A phenylalanine sits in the middle of this site, on a helix flanked by loops. It belongs to an HD family hydrolase, the target of a 63-residue minibinder.

Target sequence (possibly a single domain): MSYIQTLSGKKFNYLNATVDDIEIEDIATALSHLCRFCGHLPEFYSVAQHSVLCSQLVPPMFAFEALMHDAAEAYCQDIPAPLKALLPDYRQIEAFVDELIRFKFNLPITPSPDVKYADLKMLATERRDLDISDDDPWPMLEDITPSDEILVSPVNPNQARSMFMQRYHQLISERGC

Starting binder: MSLFDQFFEEFLERYGAPGQSLEDLIEFMRERAKEEGYSEIIAQMHIRLLVERIKERLKELFQ

Predicted structure:
């Protein structure tokens, strides 16, 4: 069986998915249930909340891309980079799902550098605020300063989903579509 | 630029003349994906999406 059924009733088939199989409310729900860092945190902190916060760290022209940058995880999970490195077929399938989502929402097919930087800045901010520091340097965070404007205060899944959907609607309205 | 977008650009550079078929592009991308270690199933997923993106782009140009 090569499909999953989403909350909205879509049958998402990894082999044959099209833009019609993607629904923003399914994405928001799934991301709000995914805990970052594989759940190795003192308390729950969702991919949905992370995505909202990233959208607040970029210039407005990149905010929607930043909100959506992890949307493929709604279908593929939040798999840590060391594990992905061992799973080339997974990475190739995740790349397909990411490109499909970007196509549906008229986003650049490859991530913008501003969004990549915001993601790293959010990682540094999360490391500061979520008690996950091990005192060793993280090479990917060399020269990355945590945000002075954001304090990460984890919210529950329902709150995160609401925050995500509210941000989505705000940003879609601002894109002038 | 995605890997399959790069394959498409390579095709255009080598064969970018009127009269090339969609099937020629698809076969070129299949061979390039095989060289990069993709299974036929995963390559087909990516090729189908790229073709859909190309068709959608063409529809937008003529509206």
């Amino acid at each position: 069986m090569s499909y999953i059924q989403t909350l909205s009733g879509k049958k998402f088939n990894y082999l044959n998915a099209t833009v019609d199989d993607i629904e923003i409310e399914d994405i928001a729900t799934a991301l709000s249930h995914l805990c970052r860092f594989c759940g190795h945190l003192p308390e729950f902190y969702s991919v949905a909340q992370h995505s909202v916060l990233c959208s607040q760290l970029v210039p407005p022209m990149f905010a929607f891309e930043a909100l959506m940058h992890d949307a493929a995880e709604a279908y593929c999970q939040d798999i840590p980079a060391p594990l992905k490195a061992l799973l080339p077929d997974y990475r190739q399938i995740e790349a397909f799902v990411d490109e499909l989502i970007r196509f549906k929402f008229n986003l650049p097919i490859t991530p913008s550098p501003d969004v990549k930087y915001a993601d790293l800045k959010m990682l540094a901010t999360e490391r500061r605020d979520l008690d996950i520091s091990d005192d060793d340097p993280w090479p990917m965070l060399e020269d990355i300063t945590p945000s002075d404007e954001i304090l990460v205060s984890p919210v529950n899944p329902n709150q995160a989903r609401s925050m995500f959907m509210q941000r989505y609607h705000q940003l879609i309205s601002e894109r002038g579509c | 630029m995605s890997l399959f977008d790069q394959f498409f650009e390579e095709f255009l550079e080598r064969y970018g003349a009127p009269g090339q078929s969609l099937e020629d592009l698809i076969e070129f991308m299949r061979e390039r994906a095989k060289e990069e270690g993709y299974s036929e199933i995963i390559a087909q997923m990516h090729i189908r999406l790229l073709v859909e993106r190309i068709k959608e782009r063409l529809k937008e140009l003529f509206q």

That phenylalanine is the target's Phe96, and the binder meets it with its third helix. All structures here are predicted, and every effect comes from comparing computed interfaces, not from measurement.

## Mutant 1: L49A, E52K

With L49A and E52K, the binder is predicted to be far looser than the running best, our starting design. The model cannot place it reliably. Binder Leu49 normally lies against the target's Phe96, Glu99 and Leu100, and alanine probably leaves a hollow there. The charge reversal at position 52, which only grazes target Phe103, may also contribute.

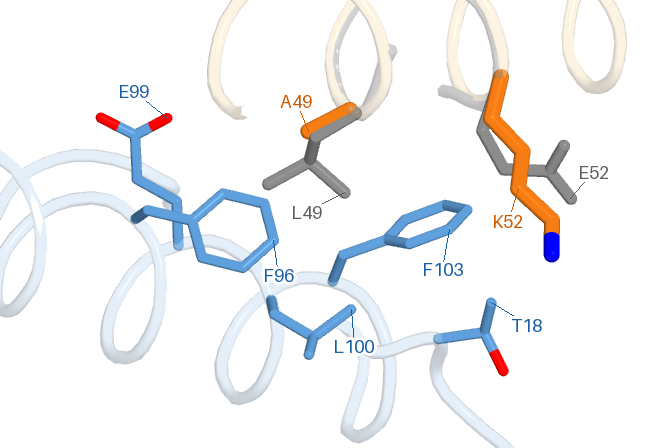
L49A and E52K, overlaid on the earlier pose near Phe96, Leu100 and Phe103, with old side chains gray, new ones orange and target residues blue. Throughout, dashed lines are the polar contacts of just the one model drawn; some don't hold up in repeat predictions, and the text doesn't count them.

## Mutant 2: E52Q, R53I, E56S

On this prediction, E52Q, R53I and E56S would make binding weaker. All three positions touch the target's Phe103, with Gln52 making fuller contact than glutamate did. However, Arg53 also reaches target Ile109, and the shorter isoleucine does not, which may explain the loss.

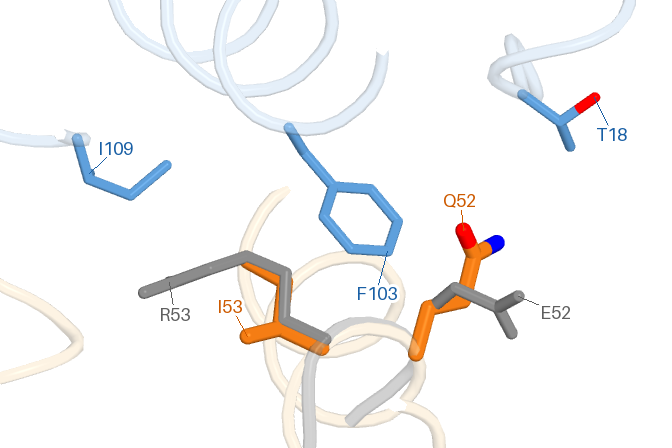
R53I and E52Q beside the target's Phe103 and Ile109.

## Mutant 3: S2A, I41Q, E52A

S2A, I41Q and E52A together produce tighter predicted binding than the running best. Ala2 and Ala52 remain marginal contacts, but Gln41 settles against target Leu15, which isoleucine only brushed. Binder Leu49 also gains target Phe103. The extra packing may outweigh a newly close pair of negative charges, binder Asp5 and target Glu99. No single mutation can be credited, and all three carry forward.

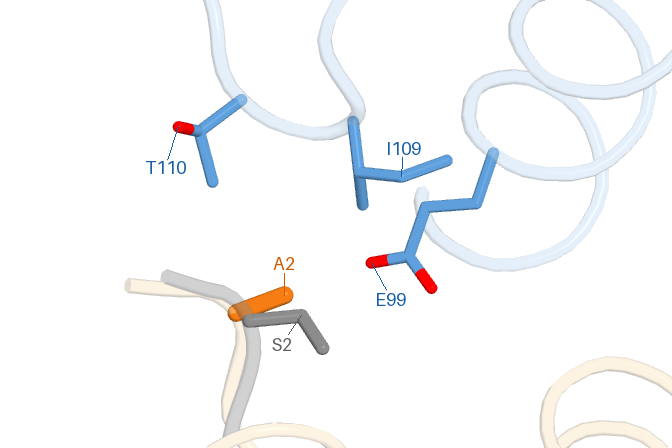
S2A near the target's Glu99, Ile109 and Thr110.

## Mutant 4: M45I, A52W

The M45I, A52W form is predicted to perform far worse than the running best, with no dependable placement on the target. Binder Met45 nestles among the target's Tyr14, Leu15, Ile93 and Phe96. Flexible methionine may fit this hydrophobic cluster better than short, branched isoleucine, or the tryptophan may crowd target Phe103.

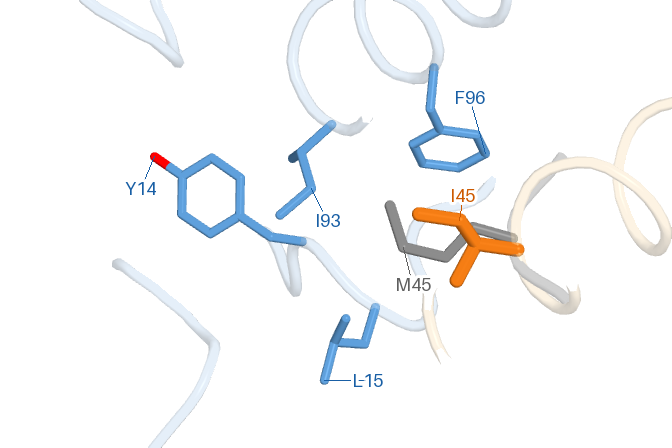
M45I among the target's Tyr14, Leu15, Ile93 and Phe96.

## Mutant 5: M1T, Y38S, H46F

Per the model, M1T, Y38S and H46F severely impair recognition of the target. The bound arrangement becomes uncertain. Binder His46 normally hydrogen-bonds to the backbone of target Gln92 while resting on Ala95 and Phe96, and phenylalanine's ring cannot make that bond. Serine also removes the Tyr38 ring that leans on Gln92, whereas Met1 had little contact to lose.

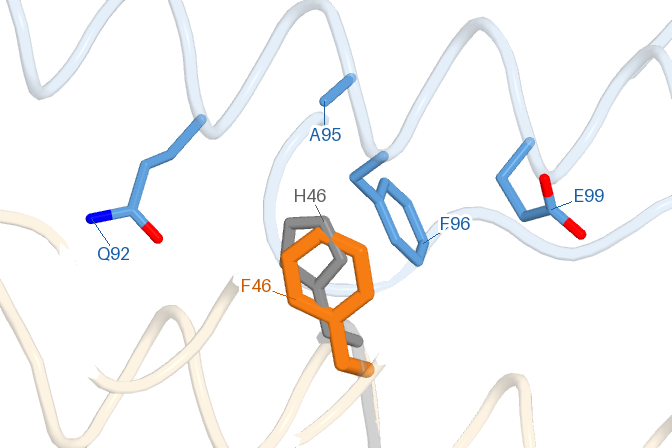
H46F beside the target's Gln92, Ala95 and Phe96.

## Mutant 6: H46N, R53V

With H46N and R53V in place, the binder is expected to underperform the running best by a wide margin. No convincing complex emerges. Asparagine can donate a hydrogen bond, but may lack histidine's reach toward the target's Gln92 and its flat surface against Phe96. Valine, meanwhile, is probably too short to span target Phe103 and Ile109.

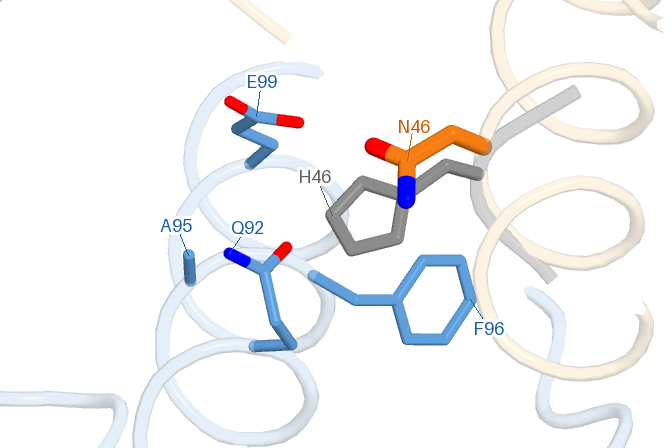
H46N near the target's Gln92, Ala95 and Phe96.

## Mutant 7: L49W, E56M

Next come L49W and E56M, and the result is a far looser predicted binder than the running best. Its position on the target is unresolved. Leu49 fits among the target's Phe96, Glu99, Leu100 and Phe103, where tryptophan may be too bulky. With alanine also losing here, size seems to matter, although replacing Glu56 beside target Phe103 could share the blame.

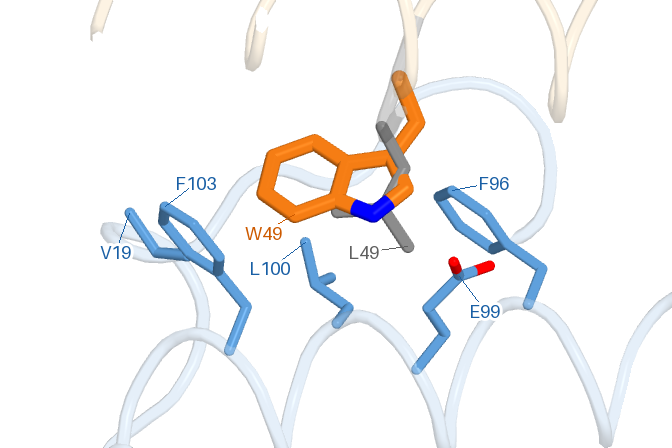
L49W among the target's Phe96, Glu99, Leu100 and Phe103.

## Mutant 8: M45L, H46L

On this prediction, M45L and H46L would make binding much weaker. The model finds no trustworthy fit. Leucine keeps position 45 hydrophobic but adds a branch where methionine meets the target's Leu15 and Phe96. At position 46, it cannot hydrogen-bond to target Gln92, so greasiness alone seems insufficient for this pair.

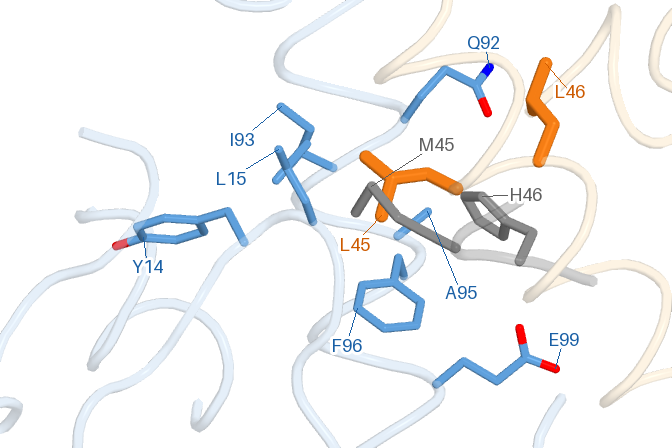
M45L and H46L facing the target's Leu15, Gln92, Ile93 and Phe96.

## Mutant 9: I54N, K59E

Compared with the running best, I54N and K59E produce tighter computed binding. Neither position, both on the third helix, touches the target consistently before or after. Elsewhere, binder Asp5 is no longer close to target Glu99, and binder Glu56 loses its contact with target Phe103. Easing the charge repulsion may help, but the contacts do not clearly explain the gain. Both mutations carry forward.

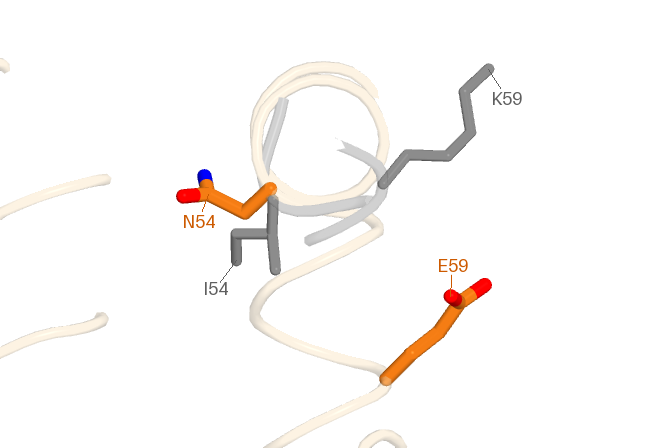
I54N and K59E, with no target residue near enough to draw.

## Mutant 10: L49N, R53I

Against the target, the L49N, R53I form is predicted to fare far worse than the running best. It cannot be positioned with any certainty. Asparagine is close to leucine in size but brings a polar amide to the target's Phe96 and Leu100, which is probably costly. Isoleucine repeats the shortening that accompanied the loss of target Ile109 in mutant 2.

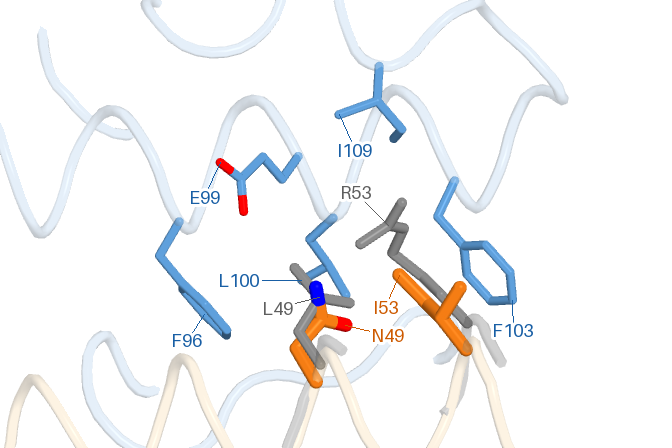
L49N and R53I near the target's Phe96, Leu100, Phe103 and Ile109.

## Mutant 11: I42V, H46V

Per the model, I42V and H46V greatly impair recognition of the target. No reliable binding mode appears. Binder Ile42 sits against the target's Asp89, Gln92 and Ile93, and valine offers them one carbon less. One helical turn along, the other valine gives up histidine's ring and hydrogen bond, plausibly the larger sacrifice.

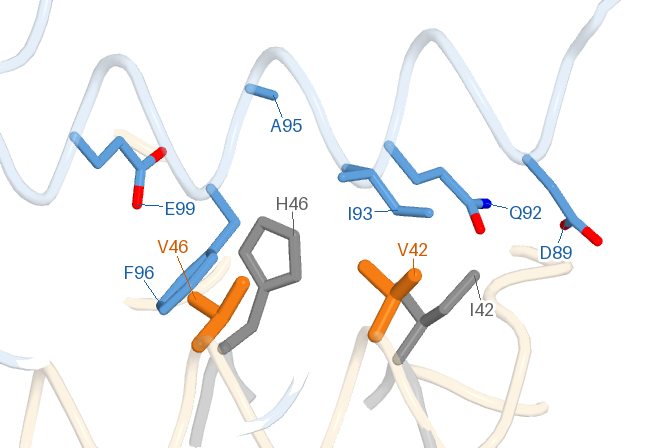
I42V and H46V along the target's Asp89, Gln92, Ile93 and Phe96.

## Mutant 12: G37Q, Y38M, R53A

With G37Q, Y38M and R53A in place, the binder falls far below the running best in the prediction. In the binder's loop, Met38 keeps tyrosine's contact with target Gln92, while position 37 loses its faint one. Ala53 still touches target Phe103 but misses Ile109, and binder Met45 loses target Ile93. Arginine's reach again looks useful, though replacing a flexible glycine may also disturb the loop.

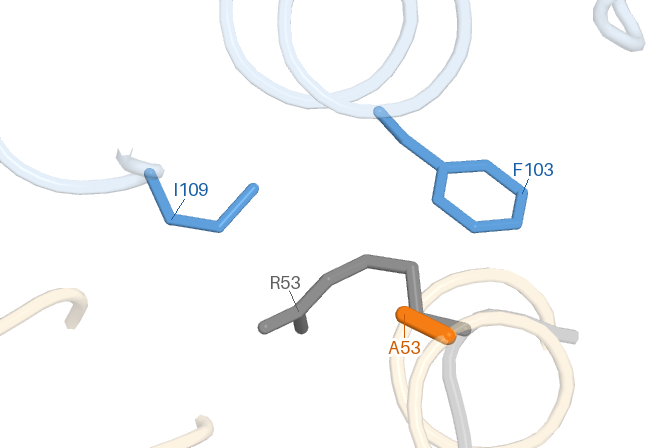
R53A beside the target's Phe103 and Ile109.

## Mutant 13: M1A, I42E, A52E

Here the mutations are M1A, I42E and A52E, and the modelled binder is far looser than the running best. Where it sits is unclear. Glu42 would put a negative charge beside the target's acidic Asp89 and hydrophobic Ile93. That is the likeliest problem, since Met1 is peripheral and the starting design accommodated Glu52.

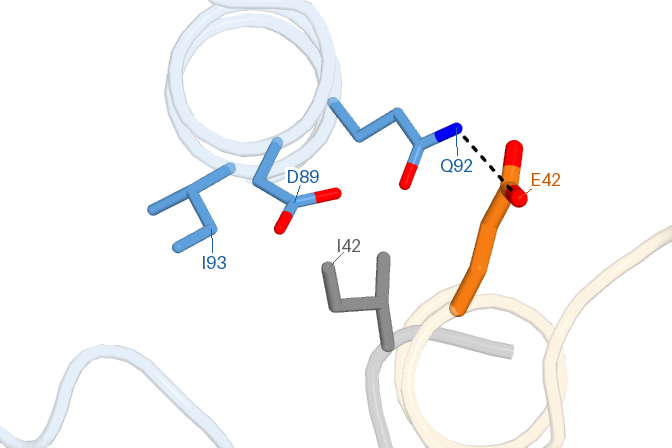
I42E near the target's Asp89, Gln92 and Ile93.

## Mutant 14: A2I, H46F

On this prediction, A2I and H46F would weaken binding sharply. Ile2 makes fuller contact with the target's Glu99 and Ile109. Phe46 touches target Gln92, Ala95, Phe96 and Glu99, but the backbone hydrogen bond is gone. Binder Ile42 also loses target Asp89 and Ile93, and Met45 loses target Tyr14. The larger side chains may be levering that end of the helix away.

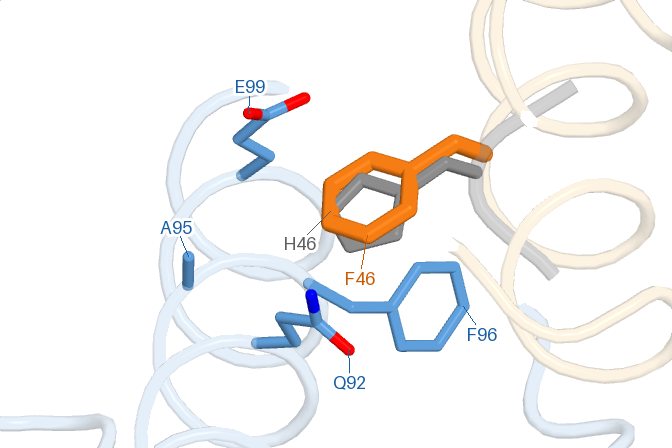
H46F against the target's Gln92, Ala95, Phe96 and Glu99.

## Mutant 15: D5N, I42N, R48S

D5N, I42N and R48S produce far looser predicted binding than the running best. Asn5, like aspartate, only skims target Ile109. Asn42 hydrogen-bonds to the target's Asp89 and Gln92, and binder Gly37 adds a backbone bond to Gln92. But position 42 leaves target Ile93, Met45 leaves target Tyr14, and Ser48 loses arginine's hydrogen bond to the target's Leu15 backbone. The new polar contacts apparently cannot repay those losses.

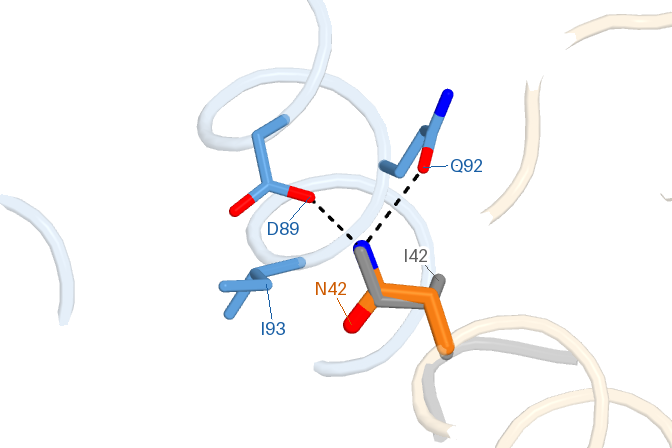
I42N beside the target's Asp89, Gln92 and Ile93.

## Mutant 16: A2P, E60R

The A2P, E60R form is predicted to perform about on a par with the running best. Pro2 rests more fully against the target's Glu99 and Ile109 than alanine does, while position 60 makes no lasting contact either way. Extra packing at this edge brings no evident benefit, and neither mutation is kept.

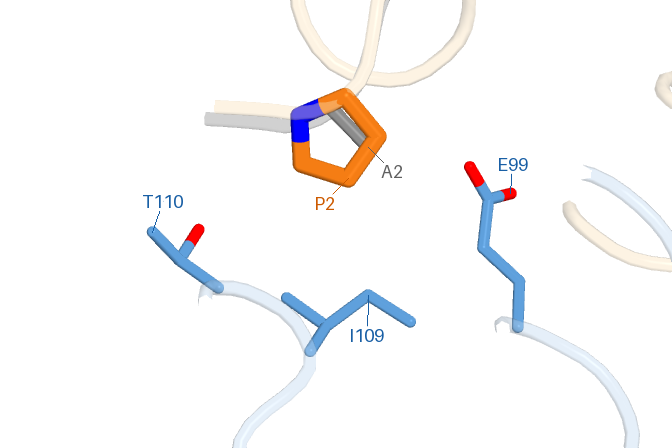
A2P near the target's Glu99, Ile109 and Thr110.

## The overall best

The best design is mutant 9, carrying S2A, I41Q, E52A, I54N and K59E. It is predicted to bind far better than the start, and the model is confident in its interface.

Final binder: MALFDQFFEEFLERYGAPGQSLEDLIEFMRERAKEEGYSEQIAQMHIRLLVARNKERLEELFQ

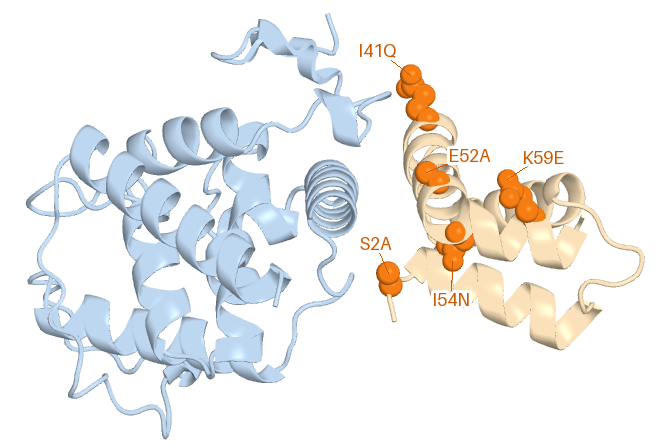
The final complex, with the target pale blue, the binder pale orange and side chains changed from the start as orange spheres.

## What this target wants

The predictions favor a helix with well-fitted hydrophobic side chains around the target's Phe96. On the binder, that means Ile42 against target Ile93, flexible Met45 between target Tyr14, Leu15 and Phe96, and medium-sized Leu49 against target Phe96 and Leu100.

They also favor hydrogen bonds to the target's backbone, from His46 to Gln92 and from Arg48 to Leu15. Long Arg53 spans target Phe103 and Ile109, and Tyr38 covers target Gln92, though methionine can make that contact too.

The predictions argue against polar residues at binder positions 42 and 49, shrinking or enlarging Leu49, branching position 45, replacing His46 and shortening Arg53. Because every mutant combines mutations, these preferences are inferences. The predicted gains come from leaving the central residues intact and adjusting positions at the rim or away from the target.